The starting design was an 88-residue helical minibinder, set against the strands and loops of pyrimidine/purine nucleoside phosphorylase from Cedecea davisae. All the complexes described here were modelled, so every binding outcome is a prediction rather than a measurement.

Target sequence: MSELFIFEGTHIFFDGKVVLRDFYQKDIKVTMGFMAKGEFKWLAEKTERFFILSGRADFIVGSDVISAYPQSEIIIPEGSVFSVQVSEPLDYRCFYG

Starting design: MSEGARLLSRSSPEDRNRILDLLEDVIRAAKRPEGPLRAMLRAARRLARYLRRRRIPEDIVAFVHEAVVREAERQGLDVEAVKKVLRQ

Modelled complex:
Amino acid sequence: MSELFIFEGTHIFFDGKVVLRDFYQKDIKVTMGFMAKGEFKWLAEKTERFFILSGRADFIVGSDVISAYPQSEIIIPEGSVFSVQVSEPLDYRCFYG
Amino acid sequence: MSEGARLLSRSSPEDRNRILDLLEDVIRAAKRPEGPLRAMLRAARRLARYLRRRRIPEDIVAFVHEAVVREAERQGLDVEAVKKVLRQ
Repeated sequence: MSELFIFEGTHIFFDGKVVLRDFYQKDIKVTMGFMAKGEFKWLAEKTERFFILSGRADFIVGSDVISAYPQSEIIIPEGSVFSVQVSEPLDYRCFYG
Repeated sequence: MSEGARLLSRSSPEDRNRILDLLEDVIRAAKRPEGPLRAMLRAARRLARYLRRRRIPEDIVAFVHEAVVREAERQGLDVEAVKKVLRQ
């Protein structure tokens, strides 16, 4: 029997360019996220694990540049300030912890 | 998405970006191989002055201070010295 996804809410940032839909499954937070073309800066309060479904972007953490493309995975460590430079609209799942 | 994201979204884009830049400077300073505490305290002072000068709301200030304190803890640095600089 499948576990229920508990919808928590929709969060819209950067004038509509970043849309996050948050869910819980067994107390594990999952974000189904969308980022339009643009650049977005953020603080990872917890480690963030991005699983890319479609699109293209560069994730920038300090001096490291990590390419994001379909089926790639990006891990941003807790306490990092990072940027995402989106060249093709990005759809992804994000896990925390 | 985090509580910090919701709090920072209440700031203008300019303030949000500047706060994140200054916070990144603090985090980078704390990770230096030589003199991390001194560098972190200097960066934290710049961040604290900005928060005060721009009259950033107290709940956002508290969030930012906590992020700095957590980084000092992660790096094993003098947390009380960091808290003092954030208060001035």

The binder's N-terminus and helix 1 lay over the target's Phe13 and Trp42. In helix 2, Leu20 rested on target Lys41 and Trp42, while Asp21 and Glu24 formed salt bridges with that lysine. From helix 4, Phe63 met target Leu43 and Glu45, and Arg74 paired with target Glu78.

## Mutant 1: F63W and A67M

With F63W and A67M in helix 4, the modelled interaction got stronger. Trp63 kept the phenylalanine's packing against target Leu43 and Glu45 and added a hydrogen bond to Glu45, which an indole NH can donate and a phenyl ring cannot. Met67 reached both residues, where alanine had only grazed Leu43. The binder's Arg70 also picked up target Glu45 and Glu78. Fuller coverage of this patch probably helped, and both mutations were kept.

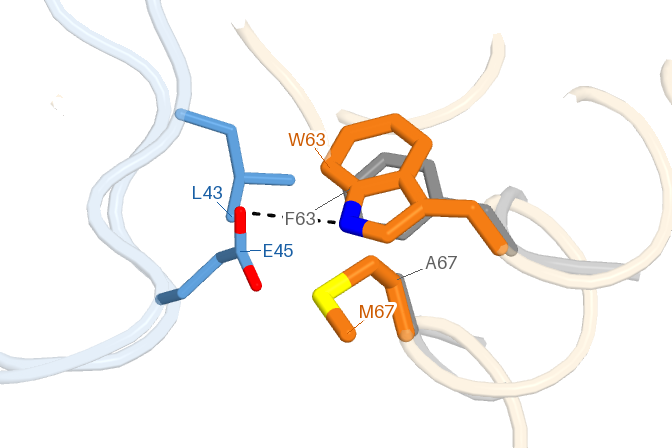
F63W and A67M beside target Leu43 and Glu45, with old side chains in gray, new ones in orange and target residues in blue. These views use one predicted model apiece and draw its polar contacts as dashes; only those that persist from model to model count as bonds in the text.

## Mutant 2: S2N and R28E

Combining S2N and R28E was expected to enhance affinity. Near the N-terminus, Asn2 traded serine's hydrogen bond with target Glu45 for one to the Leu43 backbone, and also leaned on Trp42. In helix 2, Glu28 brushed target Gly62, where arginine had made no lasting contact. Either could have contributed, and this became the best design so far.

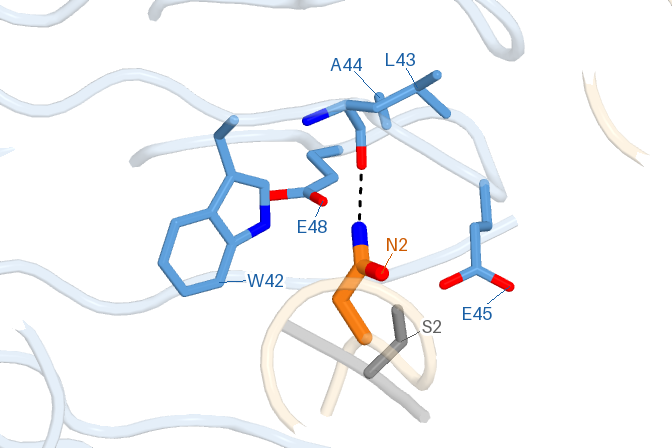
S2N near target Trp42, Leu43 and Glu45.

## Mutant 3: E3D and R16L

Predicted binding was much weaker with E3D and R16L, and both were dropped. In helix 1, Asp3 gained a salt bridge with target Lys29 in place of a backbone hydrogen bond to Glu45. Leu16, in helix 2, lay against target Phe14 as arginine had. The binder's Met1 and Asn2 each lost a hydrogen bond, so the new charge pair came with a disturbed N-terminus.

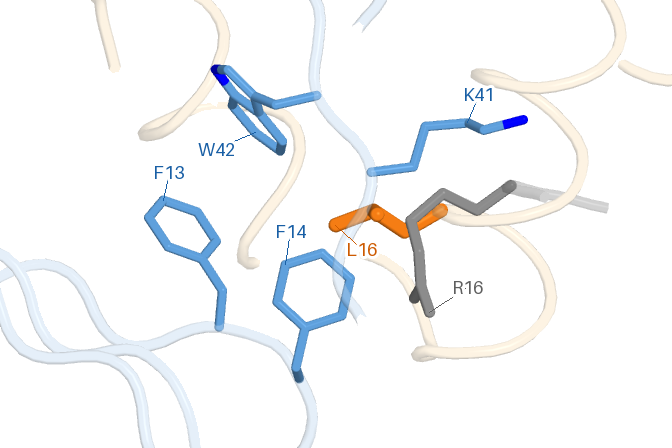
R16L near target Phe13 and Phe14.

## Mutant 4: M1L and R74K

M1L with R74K made the binder far less likely to bind, by the model. Leu1 stayed on target Phe13 but lost the backbone hydrogen bond to Lys29. Arg74 had both packed against and salt-bridged target Glu78, whereas Lys74 only hydrogen-bonded to its backbone. Arginine's longer reach and broad charged tip may suit that loop better. Neither mutation was kept.

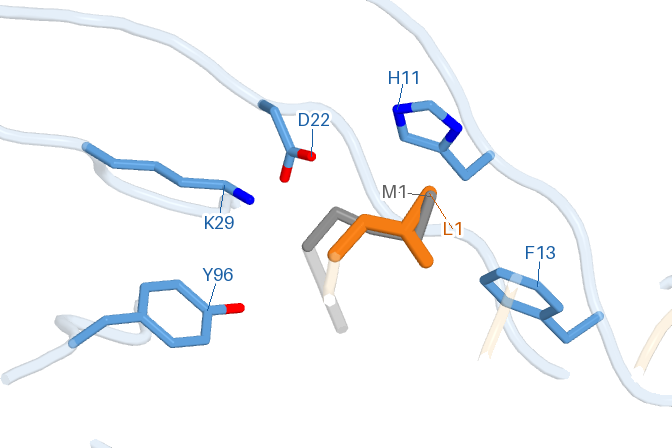
M1L near target Phe13 and Lys29.

## Mutant 5: M1N and E80A

M1N and E80A left predicted binding about the same and were set aside. Asn1 rested against target Lys29, giving up methionine's hydrogen bond there and its packing on Phe13. Position 80, in helix 5, stayed clear of the target. Met1 therefore looked dispensable, which shifted suspicion for the previous result toward R74K.

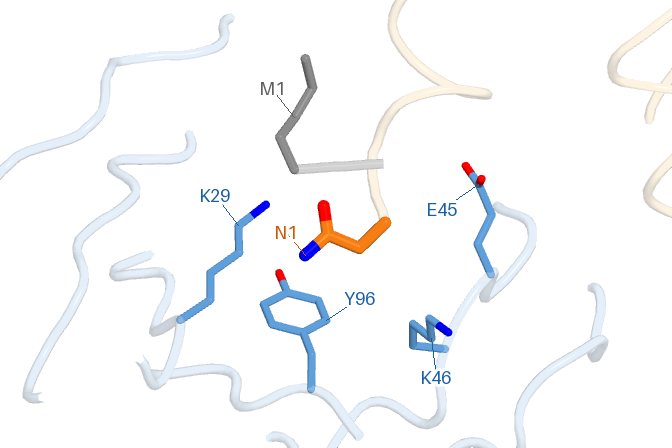
M1N near target Lys29, with the old binder laid onto the new pose.

## Mutant 6: L20F and R70E

The modelled interaction weakened sharply with L20F and R70E, so the pair was discarded. Phe20 kept leucine's contacts with target Lys41 and Trp42 and added Leu43, but the binder's Met1 lost its hold. Arg70 had by now only skimmed target Glu45, and its replacement put a negative charge near Glu78. Repulsion, extra bulk or both could be responsible.

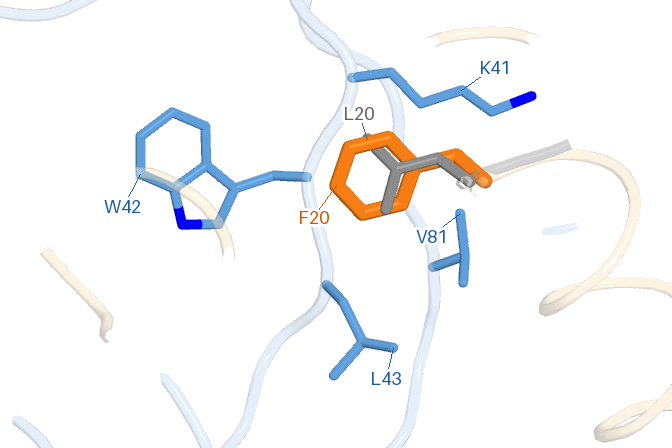
L20F against target Lys41, Trp42 and Leu43.

## Mutant 7: A5S, W63R and M67I

Together, A5S, W63R and M67I were expected to reduce affinity greatly. In helix 1, Ser5 left target Phe13 and hydrogen-bonded to the Leu43 backbone. Ile67 kept methionine's partners. Arg63 formed a salt bridge with target Glu45 but gave up tryptophan's packing there and on Leu43, plausibly a poor exchange, since exposed charge pairs compete with water. None was carried forward.

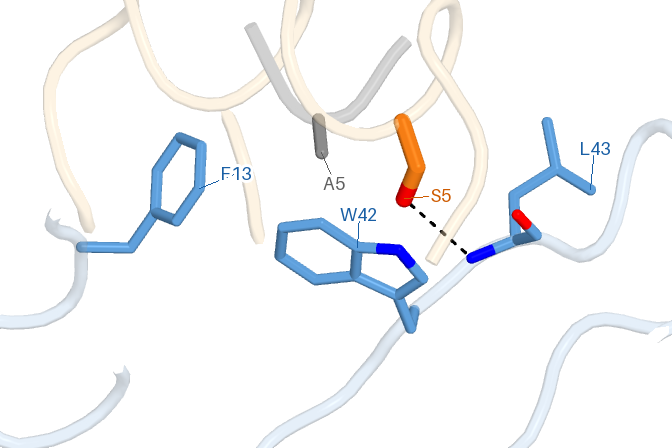
A5S near target Phe13, Trp42 and Leu43.

## Mutant 8: I27E and M67L

I27E and M67L gave much weaker predicted binding and were rejected. In helix 2, Glu27 hydrogen-bonded to the backbone of target Val81, placing a charge where isoleucine had lightly touched a nonpolar patch. Leu67 no longer reached target Glu45, and its neighbour Trp63 came off Leu43. Methionine's unbranched chain may fit this space better.

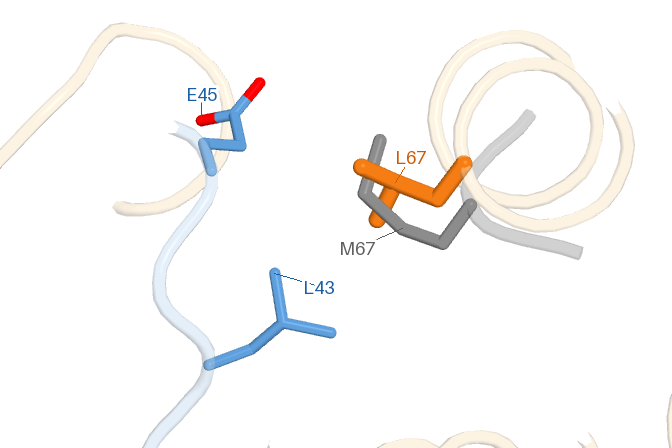
M67L beside target Leu43 and Glu45.

## Mutant 9: R16Y, L20E and R74Q

Carrying R16Y, L20E and R74Q, the binder was far less likely to bind, by the model. It found no reliable placement, so new contacts could not be read. A charge had replaced the leucine on target Lys41 and Trp42, and Glu78 had lost its positive partner, either of which could be costly. All three mutations were abandoned.

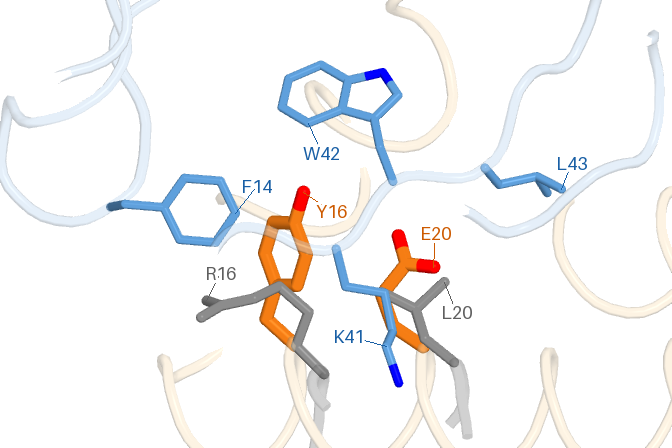
L20E and R16Y with target Phe14, Lys41 and Trp42.

## Mutant 10: R6L and I27V

R6L and I27V strengthened the modelled interaction and gave a new best design so far. In helix 1, Leu6 settled against target Phe13, which arginine had hardly touched. Val27 withdrew from target Leu43 and Val81, keeping only a faint contact with Gly79. Nonpolar packing on the aromatic ring was the likelier source of the gain.

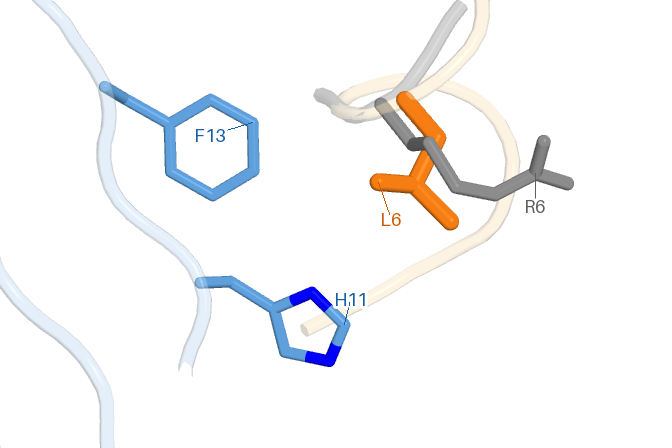
R6L beside target His11 and Phe13.

## Mutant 11: N2V and A5S

Predicted binding hardly moved with N2V and A5S, and neither was adopted. Val2 lost asparagine's hydrogen bond to the target's Leu43 backbone, while Ser5 sat on Phe13 and Trp42 just as alanine had. Serine's tolerance here suggested that the helix 4 mutations had been the trouble in mutant 7.

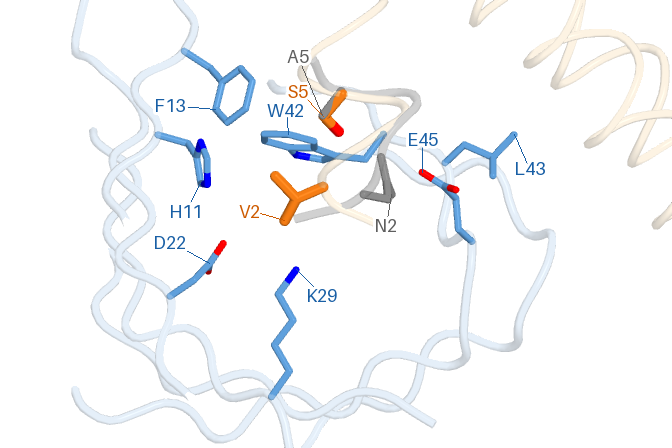
N2V and A5S near target Phe13, Trp42 and Leu43.

## Mutant 12: L6A and E24T

A large drop in affinity was predicted for L6A with E24T. Ala6 no longer covered target Phe13, and Thr24 still touched Lys41 and Val81 but could not form glutamate's salt bridge. The binder shifted, with Ser9 moving from target Phe13 to His11 and Arg16 leaving Phe14. The original side chains may have helped hold the pose, and both were retained.

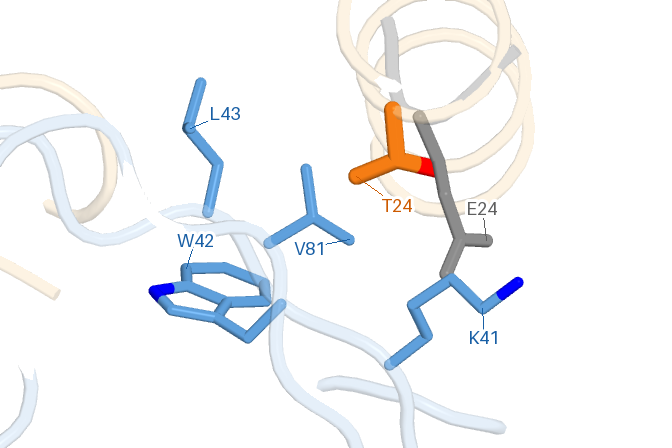
E24T near target Lys41 and Val81, with the old binder laid onto the new pose.

## Mutant 13: R18E, E28R and G35D

R18E, E28R and G35D weakened predicted binding and were not kept. Positions 18 and 35 had no stable target contact before or after, and restoring Arg28 removed only a light touch on target Gly62. The contacts did not explain this result.

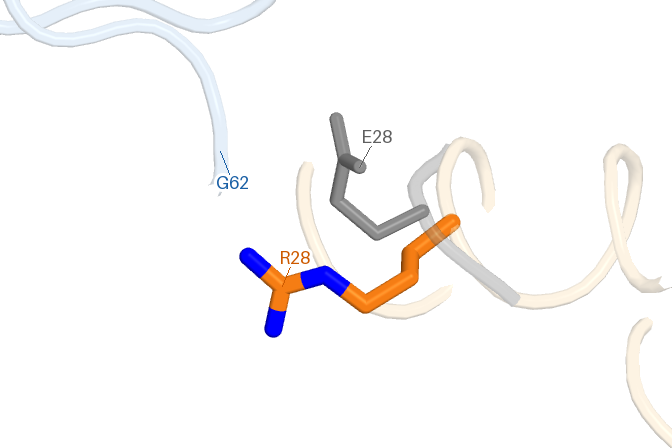
E28R near target Gly62.

## Mutant 14: M1S, R16Y and N17R

With M1S, R16Y and N17R, the binder was more likely to bind, by the model. Ser1 let go of the target altogether. Tyr16 preserved the packing on target Phe14 and hydrogen-bonded to the Lys41 backbone, a pairing of roles that suits a ring bearing a hydroxyl. Next to it, Arg17 bridged to target Glu39 despite the nearby positive Lys41; asparagine had made no lasting contact. These helix 2 gains probably outweighed any loss, and all three mutations joined the best design so far.

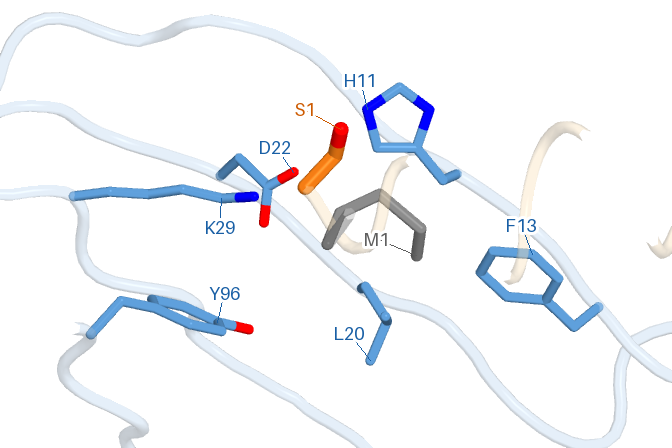
M1S near target His11, Phe13 and Lys29.

## Mutant 15: S1D and L23M

S1D and L23M made no real difference to predicted affinity and were left out. The previously free first residue now formed a salt bridge with target Lys29 and touched Tyr96 and Glu48, but also approached the like-charged Glu45. In helix 2, Met23 firmed up leucine's slight contact with target Leu43. More contacts brought no evident benefit, perhaps because the terminus is flexible.

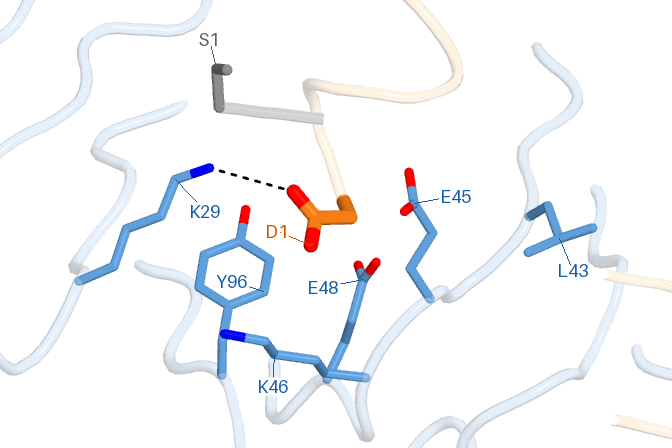
S1D near target Lys29, Glu45 and Tyr96, with the old binder laid onto the new pose.

## Mutant 16: N2G and E3D

The modelled interaction was essentially unchanged by N2G and E3D, which were not taken forward. Both positions only grazed the target before and after, ending up near Lys29 and Glu45. This hinted that R16L had been the liability in mutant 3, although the surrounding sequence had since changed.

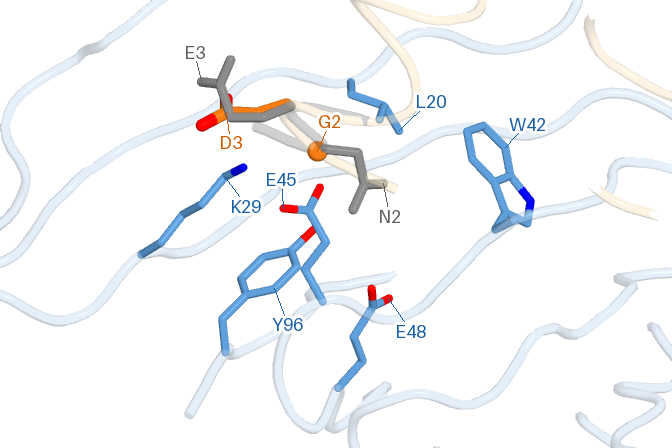
N2G and E3D near target Lys29 and Glu45.

## Mutant 17: E3R and L20D

E3R with L20D left predicted binding far weaker, and both were discarded. No dependable pose emerged. Glu3 had scarcely touched target Glu45, whereas the binder's Leu20 had sat against Lys41 and Trp42. As in mutant 9, putting an acid on that nonpolar contact was a likely cause.

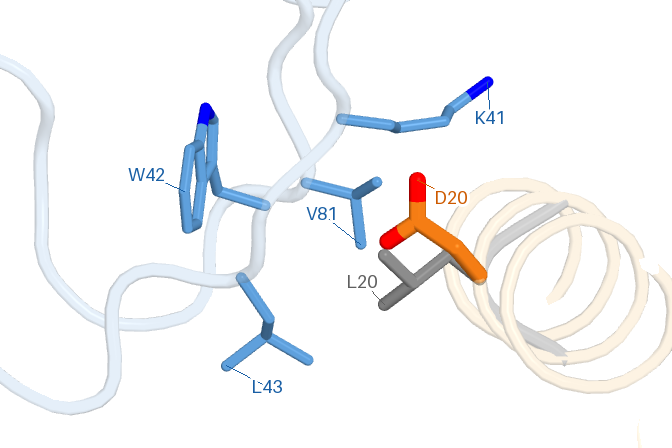
L20D near target Lys41 and Trp42, with the mutant laid onto the earlier design's pose.

## What this target wants

Mutant 14 was the best design overall, with a confidently modelled interface and much stronger predicted binding than the start. It carried M1S, S2N, R6L, R16Y, N17R, I27V, R28E, F63W and A67M.

Final design: SNEGALLLSRSSPEDYRRILDLLEDVVEAAKRPEGPLRAMLRAARRLARYLRRRRIPEDIVAWVHEMVVREAERQGLDVEAVKKVLRQ

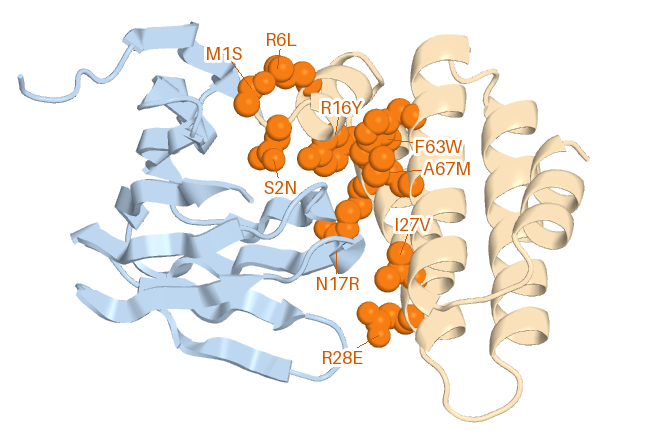
The whole final complex, with the target in pale blue, the binder in pale orange and side chains that differ from the start as orange spheres.

The predictions favored nonpolar cover for the target's exposed strands: a small residue at binder position 5 and leucine at 6 over Phe13, leucine at 20 on Lys41 and Trp42, and tryptophan at 63 with methionine at 67 over Leu43 and Glu45. Around these, they favored tyrosine at 16 against target Phe14 and complementary charges, with Arg17 facing Glu39, Asp21 and Glu24 facing Lys41, and Arg74 facing Glu78. The binder's first three positions appeared fairly forgiving.

Mutations always came in groups, so individual roles remain inferences. With that caution, the predictions argued against acids or extra bulk at binder position 20, acids at 27 or 70, shrinking Leu6, swapping Trp63 for a charged residue, branching at 67, and giving up the salt bridges of Glu24 or Arg74.